# Side-chain swaps in a nanobody against ribosomal protein bS6

The target is small ribosomal subunit protein bS6 from Bacillota: MRNYELLYIVKPTLDDEAREATLNKIKDIITSANGEVGEVDVWGSRKLAYPIQKFRDGVYTLVNFKADVDFPKELDRRLKIAEDVIRHVIVAQDEK

The starting nanobody, numbered sequentially along its chain, is: EVQLVESGGGLVQAGGSLRLSCVASGITIKNNLLAWYRQPPGNERDWVATIFGSFTDYADSVKGRFTVSRDNAKNTLYLQMNSLEPEDTATYYCWDLRVKIWGQGTLVTVSS

Predicted complex (target, then binder):
């Protein structure tokens, strides 16, 4: 099991209920693969006054989780087809 | 009080190298999304590079020449700039998206 971070962005027009549903779906994907969801840090709405390539206006959430080394590829695949997630990044944390 | 302070700018000849630093105080930059921007004289700020954990990304105009990195122990973001061209002349800024703050900028001038 390794520690990972997921930063994901949802459309800024989603209501609170839809945002919570998206977060819960992500948590379920992780736990269904025997992962462990850690701290969830909602950064909130960001409007980019200056463009950043591949990052957009939206609501940003950081999710810490533990999972097997093979799982982040599956999470990446699942998030690419999620309707309300417009961008995501998964990185491994330095454990040593 | 939260600050980002850029340094390392200066005058350099084309083909040369510089390393910029962005030192954070009042926040921890580990696991934040950080970016470098530049503002050429008389122009708008343009995105240069992004770092989030081990993820990095670059504008096409600097790809292969610039490297963004982070030293968490020093709470410092870096931009290594190689093969500098006159078109790289700008004030360089660091940006932390999580806390939505800018640094004050450091001037880089590349002479031909």
């Amino acid at each position: 099991m390794r520690n990972y971070e997921l930063l994901y962005i949802v459309k800024p027009t989603l209501d609170d209920e839809a945002r919570e549903a998206t977060l819960n779906k992500i948590k379920d994907i992780i736990t269904s693969a025997n992962g462990e969801v850690g701290e969830v840090d909602v950064w909130g709405s960001r409007k980019l006054a200056y463009p950043i390539q591949k990052f957009r206006d939206g609501v940003y959430t950081l999710v810490n989780f533990k999972a097997d080394v093979d799982f982040p590829k599956e999470l990446d695949r699942r998030l690419k087809i999620a309707e309300d997630v417009i961008r995501h990044v998964i990185v491994a944390q330095d454990e040593k | 009080e939260v600050q980002l302070v850029e340094s390392g700018g200066g005058l350099v000849q084309a083909g040369g190298s510089l390393r910029l630093s962005c030192v954070a105080s009042g926040i921890t930059i580990k696991n934040n999304l950080l970016a470098w921007y530049r503002q050429p004289p008389g122009n708008e700020r343009d995105w240069v590079a992004t770092i989030f954990g081990s993820f990095t990304d670059y504008a096409d105009s600097v790809k292969g020449r610039f490297t963004v990195s982070r030293d968490n122990a020093k709470n410092t973001l870096y931009l290594q700039m190689n093969s500098l061209e006159p078109e790289d002349t700008a004030t360089y800024y660091c940006w932390d998206l999580r806390v939505k703050i800018w640094g004050q900028g450091t001037l880089v001038t590349v002479s031909s």

All structures and binding effects here are computational predictions, not measurements.

Round 1. The nanobody takes tyrosine in place of Phe52 in CDR2 and phenylalanine in place of Arg98 in CDR3, a variant predicted to be strongly affinity-lowering. Phe52 rests on the target's Leu7, Leu62, Val89 and Val91, while Arg98 forms a salt bridge with its Asp41. No reliable pose emerges, perhaps because of the hydroxyl on a greasy patch, the lost charge, or both.

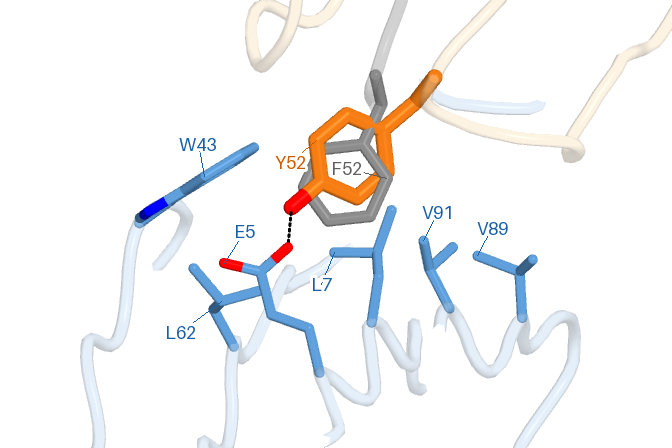
Tyrosine in place of Phe52 near target Leu7, Leu62, Val89 and Val91, with the old side chain gray, the new one orange and target residues blue. Here and below, any dashes link polar atoms that lie close in one sampled model; a bond that most other predictions lack is treated as absent in the text.

Round 2. With the parent (the best design so far, here the starting nanobody) as baseline, phenylalanine in place of Thr50 and asparagine in place of Tyr58, both in CDR2, lower predicted affinity. Thr50 touches the target's Ile52, whereas the ring meets its Leu7 and Tyr60 in a different pose. Tyr58 only grazes target Gln53, and asparagine finds no lasting partner.

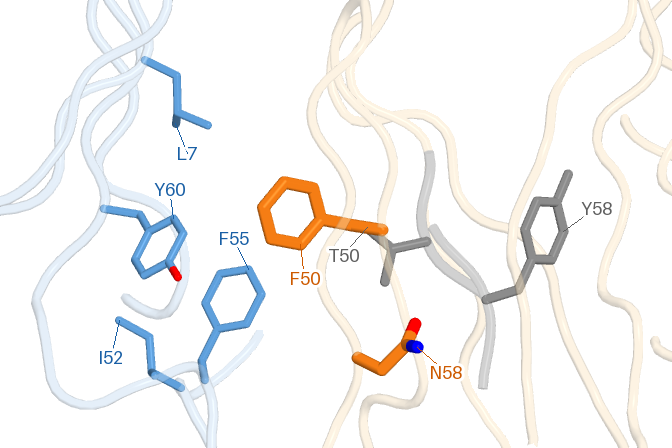
Phenylalanine in place of Thr50 and asparagine in place of Tyr58, with target Leu7, Ile52, Phe55 and Tyr60.

Round 3. With phenylalanine in place of Thr50 alone, predicted binding is worse. The ring trades target Ile52 for target Phe55 and the pose shifts. The nanobody's own Phe55 loses contact with that same target ring, and its Arg98 loses the bridge to Asp41. Position 50 seems to have little room for bulk.

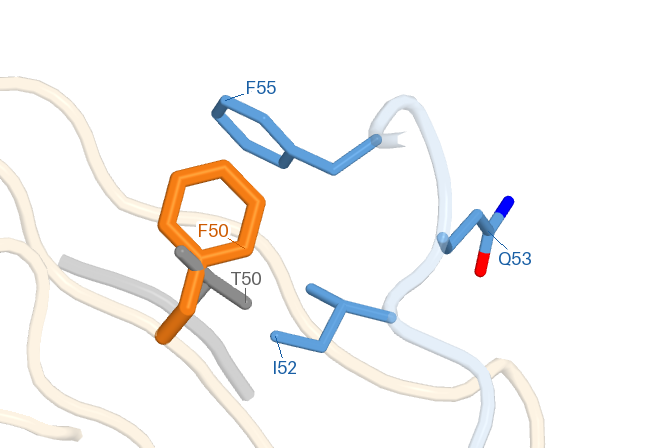
Phenylalanine in place of Thr50, with target Ile52, Gln53 and Phe55.

Round 4. Tyrosine in place of Phe55 in CDR2 is predicted to roughly preserve affinity. Either ring lies against the target's Phe55 and Val89, so the hydroxyl appears tolerated but adds no evident contact. The starting design remains the parent.

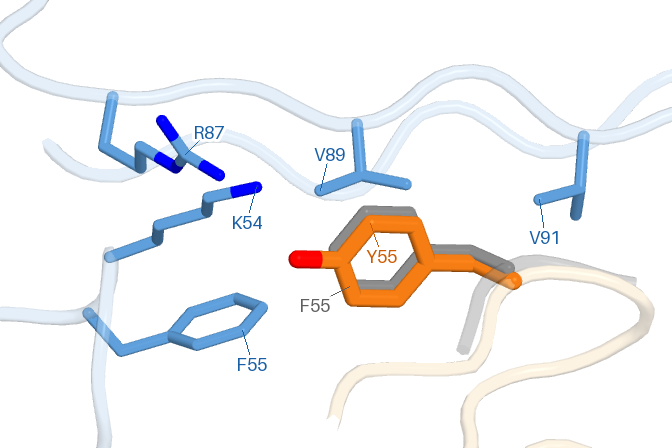
Tyrosine in place of Phe55, with target Phe55, Arg87 and Val89.

Round 5. Relative to the parent, tyrosine in place of both Leu33 in CDR1 and Asp57 in CDR2 sharply lowers predicted affinity. Leu33 nestles against the target's Leu7, Trp43 and Phe55, and Asp57 pairs with its Lys54. The variant cannot be placed reliably; crowding at position 33 and the lost salt bridge are both plausible causes.

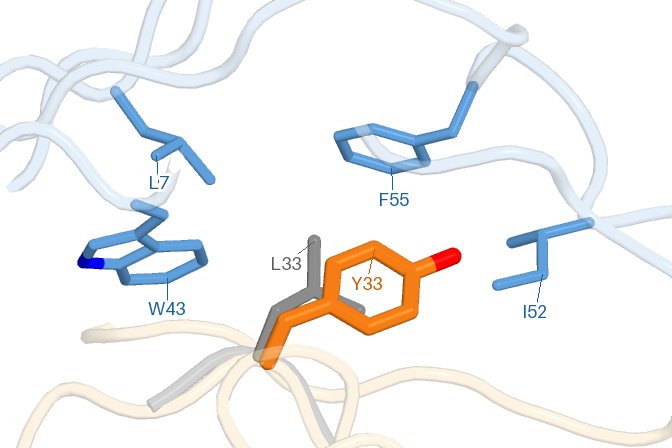
Tyrosine in place of Leu33, overlaid on the parent's pose, with target Leu7, Trp43 and Phe55.

Round 6. With glutamine in place of Phe52, predicted binding is much worse, and no dependable pose remains. This single swap shows that position 52 matters in itself. A flexible, polar amide is probably a poor substitute for a nonpolar ring on the target's leucines and valines.

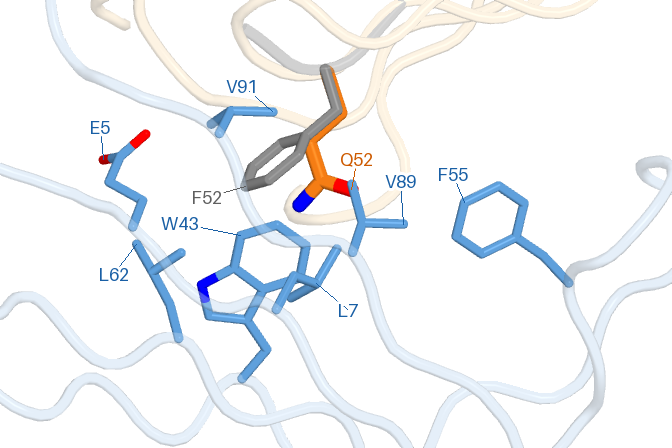
Glutamine in place of Phe52, overlaid on the parent's pose, with target Leu7, Leu62, Val89 and Val91.

Round 7. Arginine in place of Asn31 in CDR1, together with lysine in place of Arg98, is predicted to enhance affinity. Asn31 merely touches target Glu5, whereas the long, positive arginine forms salt bridges with Glu5 and Glu39, leans on Leu62 and hydrogen-bonds to Asn64. Lys98 keeps its predecessor's hold on target Asp41, Trp43 and Arg46. The new contacts point to Arg31, though neither swap is tested alone. Both enter the parent.

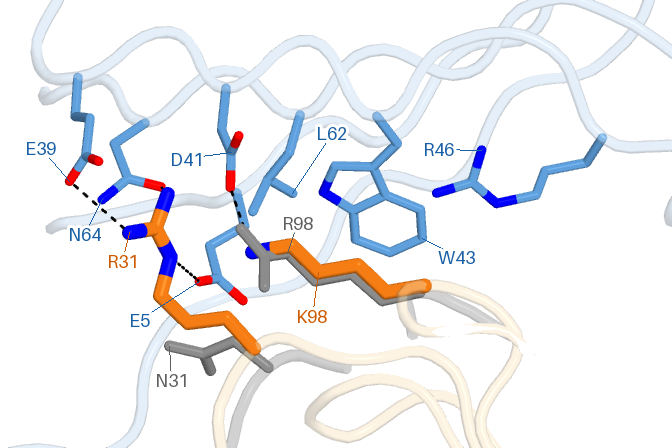
Arginine in place of Asn31 and lysine in place of Arg98, with target Glu5, Glu39, Asp41, Trp43 and Asn64.

Round 8. Against this parent, histidine in place of Asn32 in CDR1 and tyrosine in place of Phe55 raise predicted affinity. His32 only brushes target Trp43, as asparagine does, and Tyr55 keeps the old ring's partners, so their own contacts do not explain the gain. Nearby, Arg31 and Leu33 settle against target Glu5 and Leu7, respectively. Both swaps are carried forward.

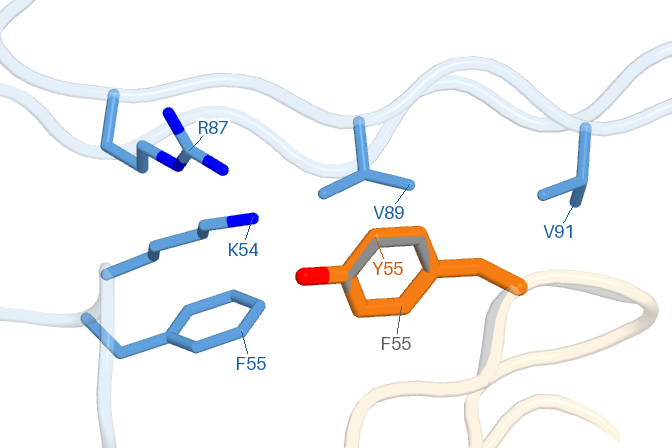
Tyrosine in place of Phe55, with target Phe55, Val89 and Val91.

Round 9. With glutamate in place of Leu97 in CDR3, predicted binding is far worse. Leucine lies against the target's Trp43, Arg46 and Tyr60. Glutamate keeps the backbone hydrogen bond to Arg46 and adds a salt bridge to it, but gives up that packing, while the nanobody's Asp57 loses a hydrogen bond to target Gln53. A charge pair apparently cannot repay the lost hydrophobic fit.

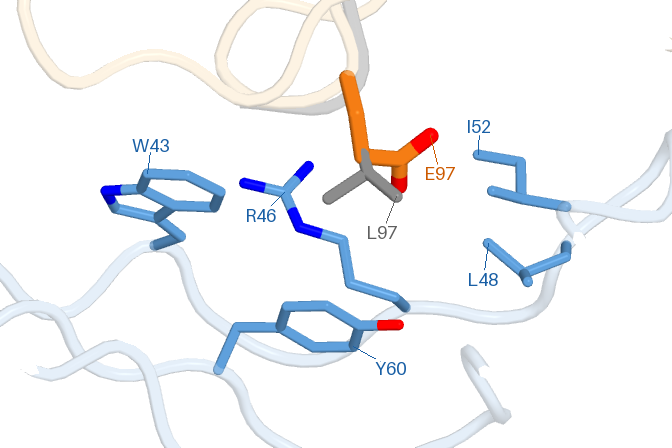
Glutamate in place of Leu97, with target Trp43, Arg46 and Tyr60.

Round 10. Phenylalanine in place of Leu97, with arginine in place of Lys98, is predicted to be strongly affinity-lowering, and the model finds no convincing pose. Arginine already reaches target Asp41 in the starting design, so suspicion falls on a rigid ring where leucine fits beside target Trp43 and Tyr60. The pairing leaves this unproven.

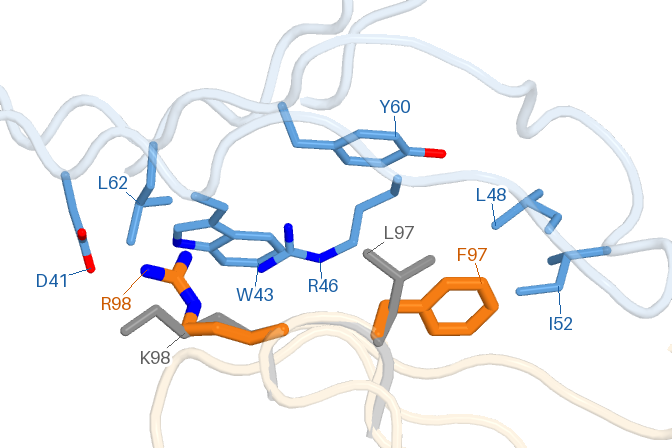
Phenylalanine in place of Leu97 and arginine in place of Lys98, overlaid on the parent's pose, with target Asp41, Trp43, Arg46 and Tyr60.

Round 11. Compared with the parent, glutamate in place of Lys98 greatly lowers predicted affinity, leaving no reliable pose. Lysine pairs with the target's Asp41 and rests on its Trp43. Reversing the charge likely turns attraction into repulsion, consistent with lysine and arginine both forming the bridge.

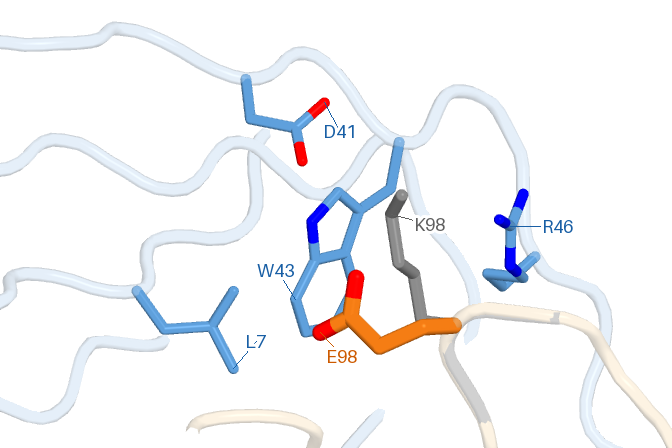
Glutamate in place of Lys98, overlaid on the parent's pose, with target Asp41, Trp43 and Arg46.

Round 12. With glutamine in place of Leu33 and proline in place of Leu97, predicted binding is much worse and the pose uncertain. Both leucines lean on target Trp43. Glutamine brings polarity to that surface, while proline constrains the loop and lacks a backbone NH, so either could be responsible.

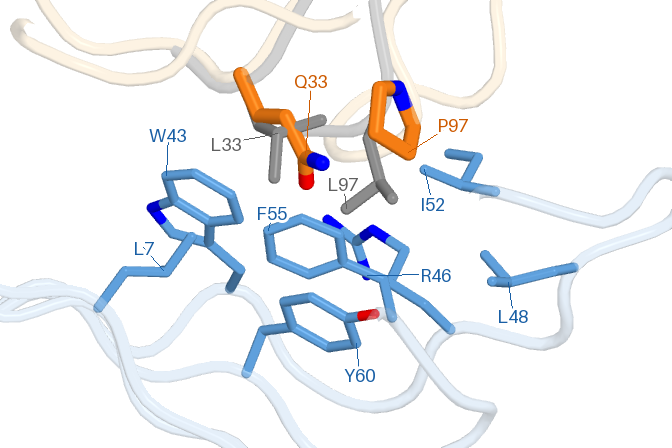
Glutamine in place of Leu33 and proline in place of Leu97, overlaid on the parent's pose, with target Leu7, Trp43, Arg46 and Tyr60.

Round 13. Tyrosine in place of both Thr50 and Leu97 is predicted to weaken binding severely, and no trustworthy complex forms. In this parent Thr50 only skims the target's Ile52 and Phe55, but round 3 suggests that light contact need not mean spare room. A ring at position 97 may also fit poorly against target Trp43 and Tyr60.

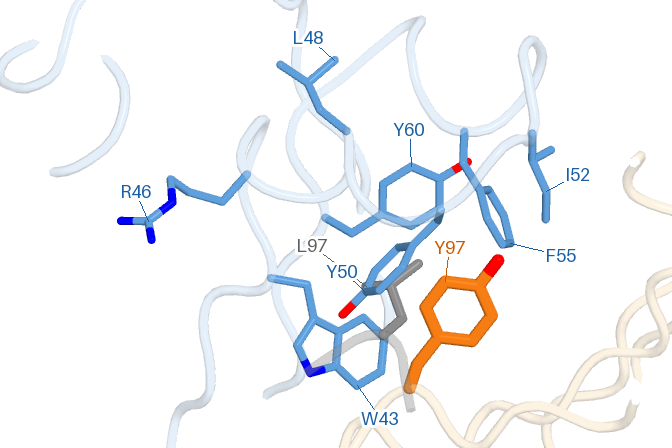
Tyrosine in place of Leu97, with target Trp43, Arg46 and Tyr60.

Round 14. With the parent as baseline, threonine in place of Leu33 and isoleucine in place of Phe52 lower predicted affinity by a wide margin. On the target, Thr33 retains only Trp43, while Ile52 keeps Leu7 and Leu62 but exchanges Val89 and Val91 for Trp43 and Tyr60. The pose shifts and Arg31 loses its bridge to target Glu5. Together, the smaller side chains seem unable to hold the original position.

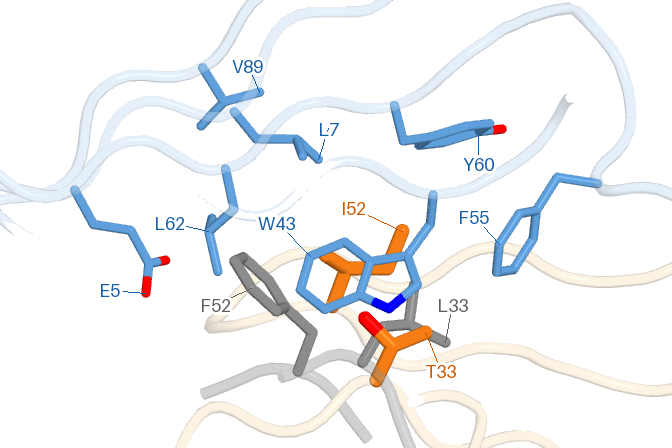
Threonine in place of Leu33 and isoleucine in place of Phe52, with target Leu7, Trp43, Tyr60, Leu62 and Val89.

Round 15. With asparagine in place of Asp57 and glycine in place of Leu97, predicted binding is far worse. Asn57 gives up target Gln53 and Lys54 and instead hydrogen-bonds to the target's Asp57 and Tyr60. Glycine, lacking a side chain, makes no stable contact. The nanobody moves, again breaking the link from Arg31 to target Glu5, and either swap may contribute.

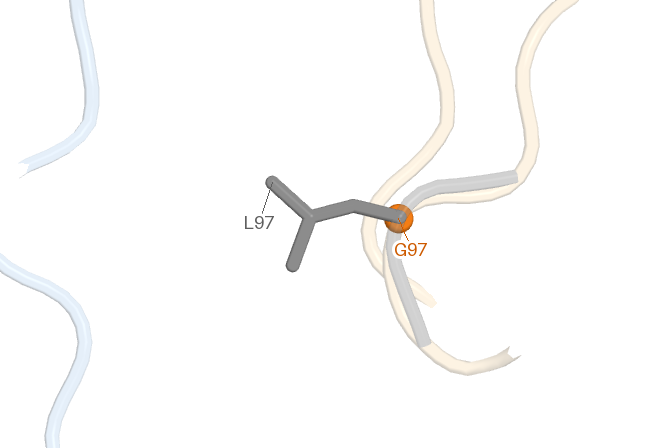
Glycine in place of Leu97, with the parent laid onto the new pose and no target residue near enough to draw.

Round 16. Phenylalanine in place of Gly53 in CDR2, plus tryptophan in place of Leu97, is predicted to be strongly affinity-lowering and yields no credible pose. Gly53 sits just within reach of target Val91, and Leu97 already lies against target Trp43 and Tyr60. Large rings could crowd either site.

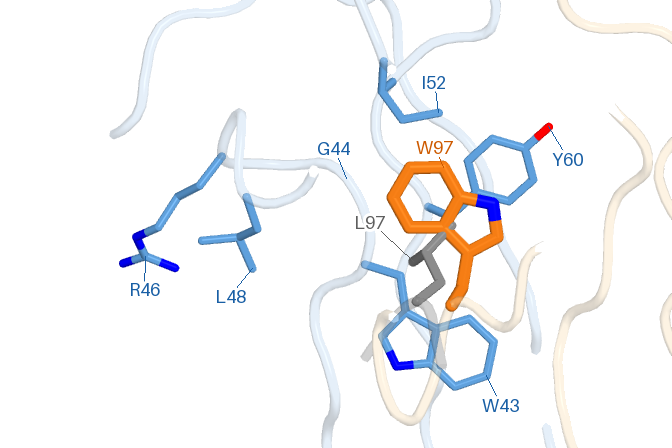
Tryptophan in place of Leu97, with target Trp43, Arg46 and Tyr60.

Round 17. Relative to the parent, glutamate in place of Lys100 in CDR3 raises predicted affinity. Lysine holds a positive charge beside the target's Arg46; glutamate keeps the contact and forms a salt bridge, plausibly replacing repulsion with attraction. Unlike round 9, the swap removes no leucine. The pose shifts, bringing framework Trp47 against target Ala49 and Tyr50, while Tyr37 loses its hydrogen bond to that tyrosine's backbone and Leu33 leaves target Phe55. The swap is kept.

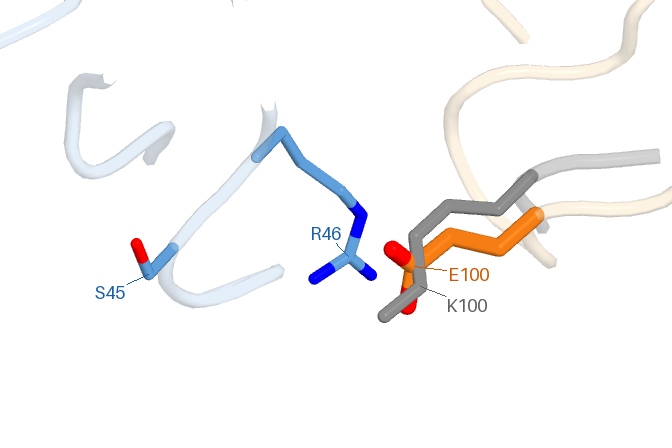
Glutamate in place of Lys100, with target Ser45 and Arg46.

The best design carries Arg31, His32, Tyr55, Lys98 and Glu100. It is predicted to bind far better than the starting nanobody, with a confidently modelled interface: EVQLVESGGGLVQAGGSLRLSCVASGITIKRHLLAWYRQPPGNERDWVATIFGSYTDYADSVKGRFTVSRDNAKNTLYLQMNSLEPEDTATYYCWDLKVEIWGQGTLVTVSS

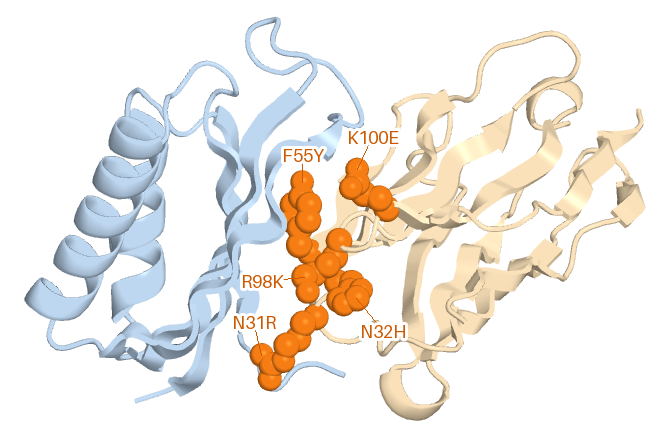
The final complex, with the target pale blue, the nanobody pale orange and side chains that differ from the start as orange spheres.

For this target, the predictions favor a hydrophobic core on its strands. Phe52 covers the target's Leu7, Leu62, Val89 and Val91, Leu33 meets its Leu7 and Trp43, and Leu97 fits against its Trp43, Arg46 and Tyr60. Every variant altering these three fares much worse, although position 33 is never changed alone. Position 55 accepts either phenylalanine or tyrosine against target Val89.

Around that core, the predictions favor complementary charges: arginine at 31 for target Glu5, lysine or arginine at 98 for Asp41, and glutamate at 100 for Arg46. In the final pose, the nanobody's Asp57 and Tyr55 also engage target Arg87. The models argue against bulk at position 50, a polar side chain at 52, a negative charge at 98, and trading the packing of Leu97 for a salt bridge.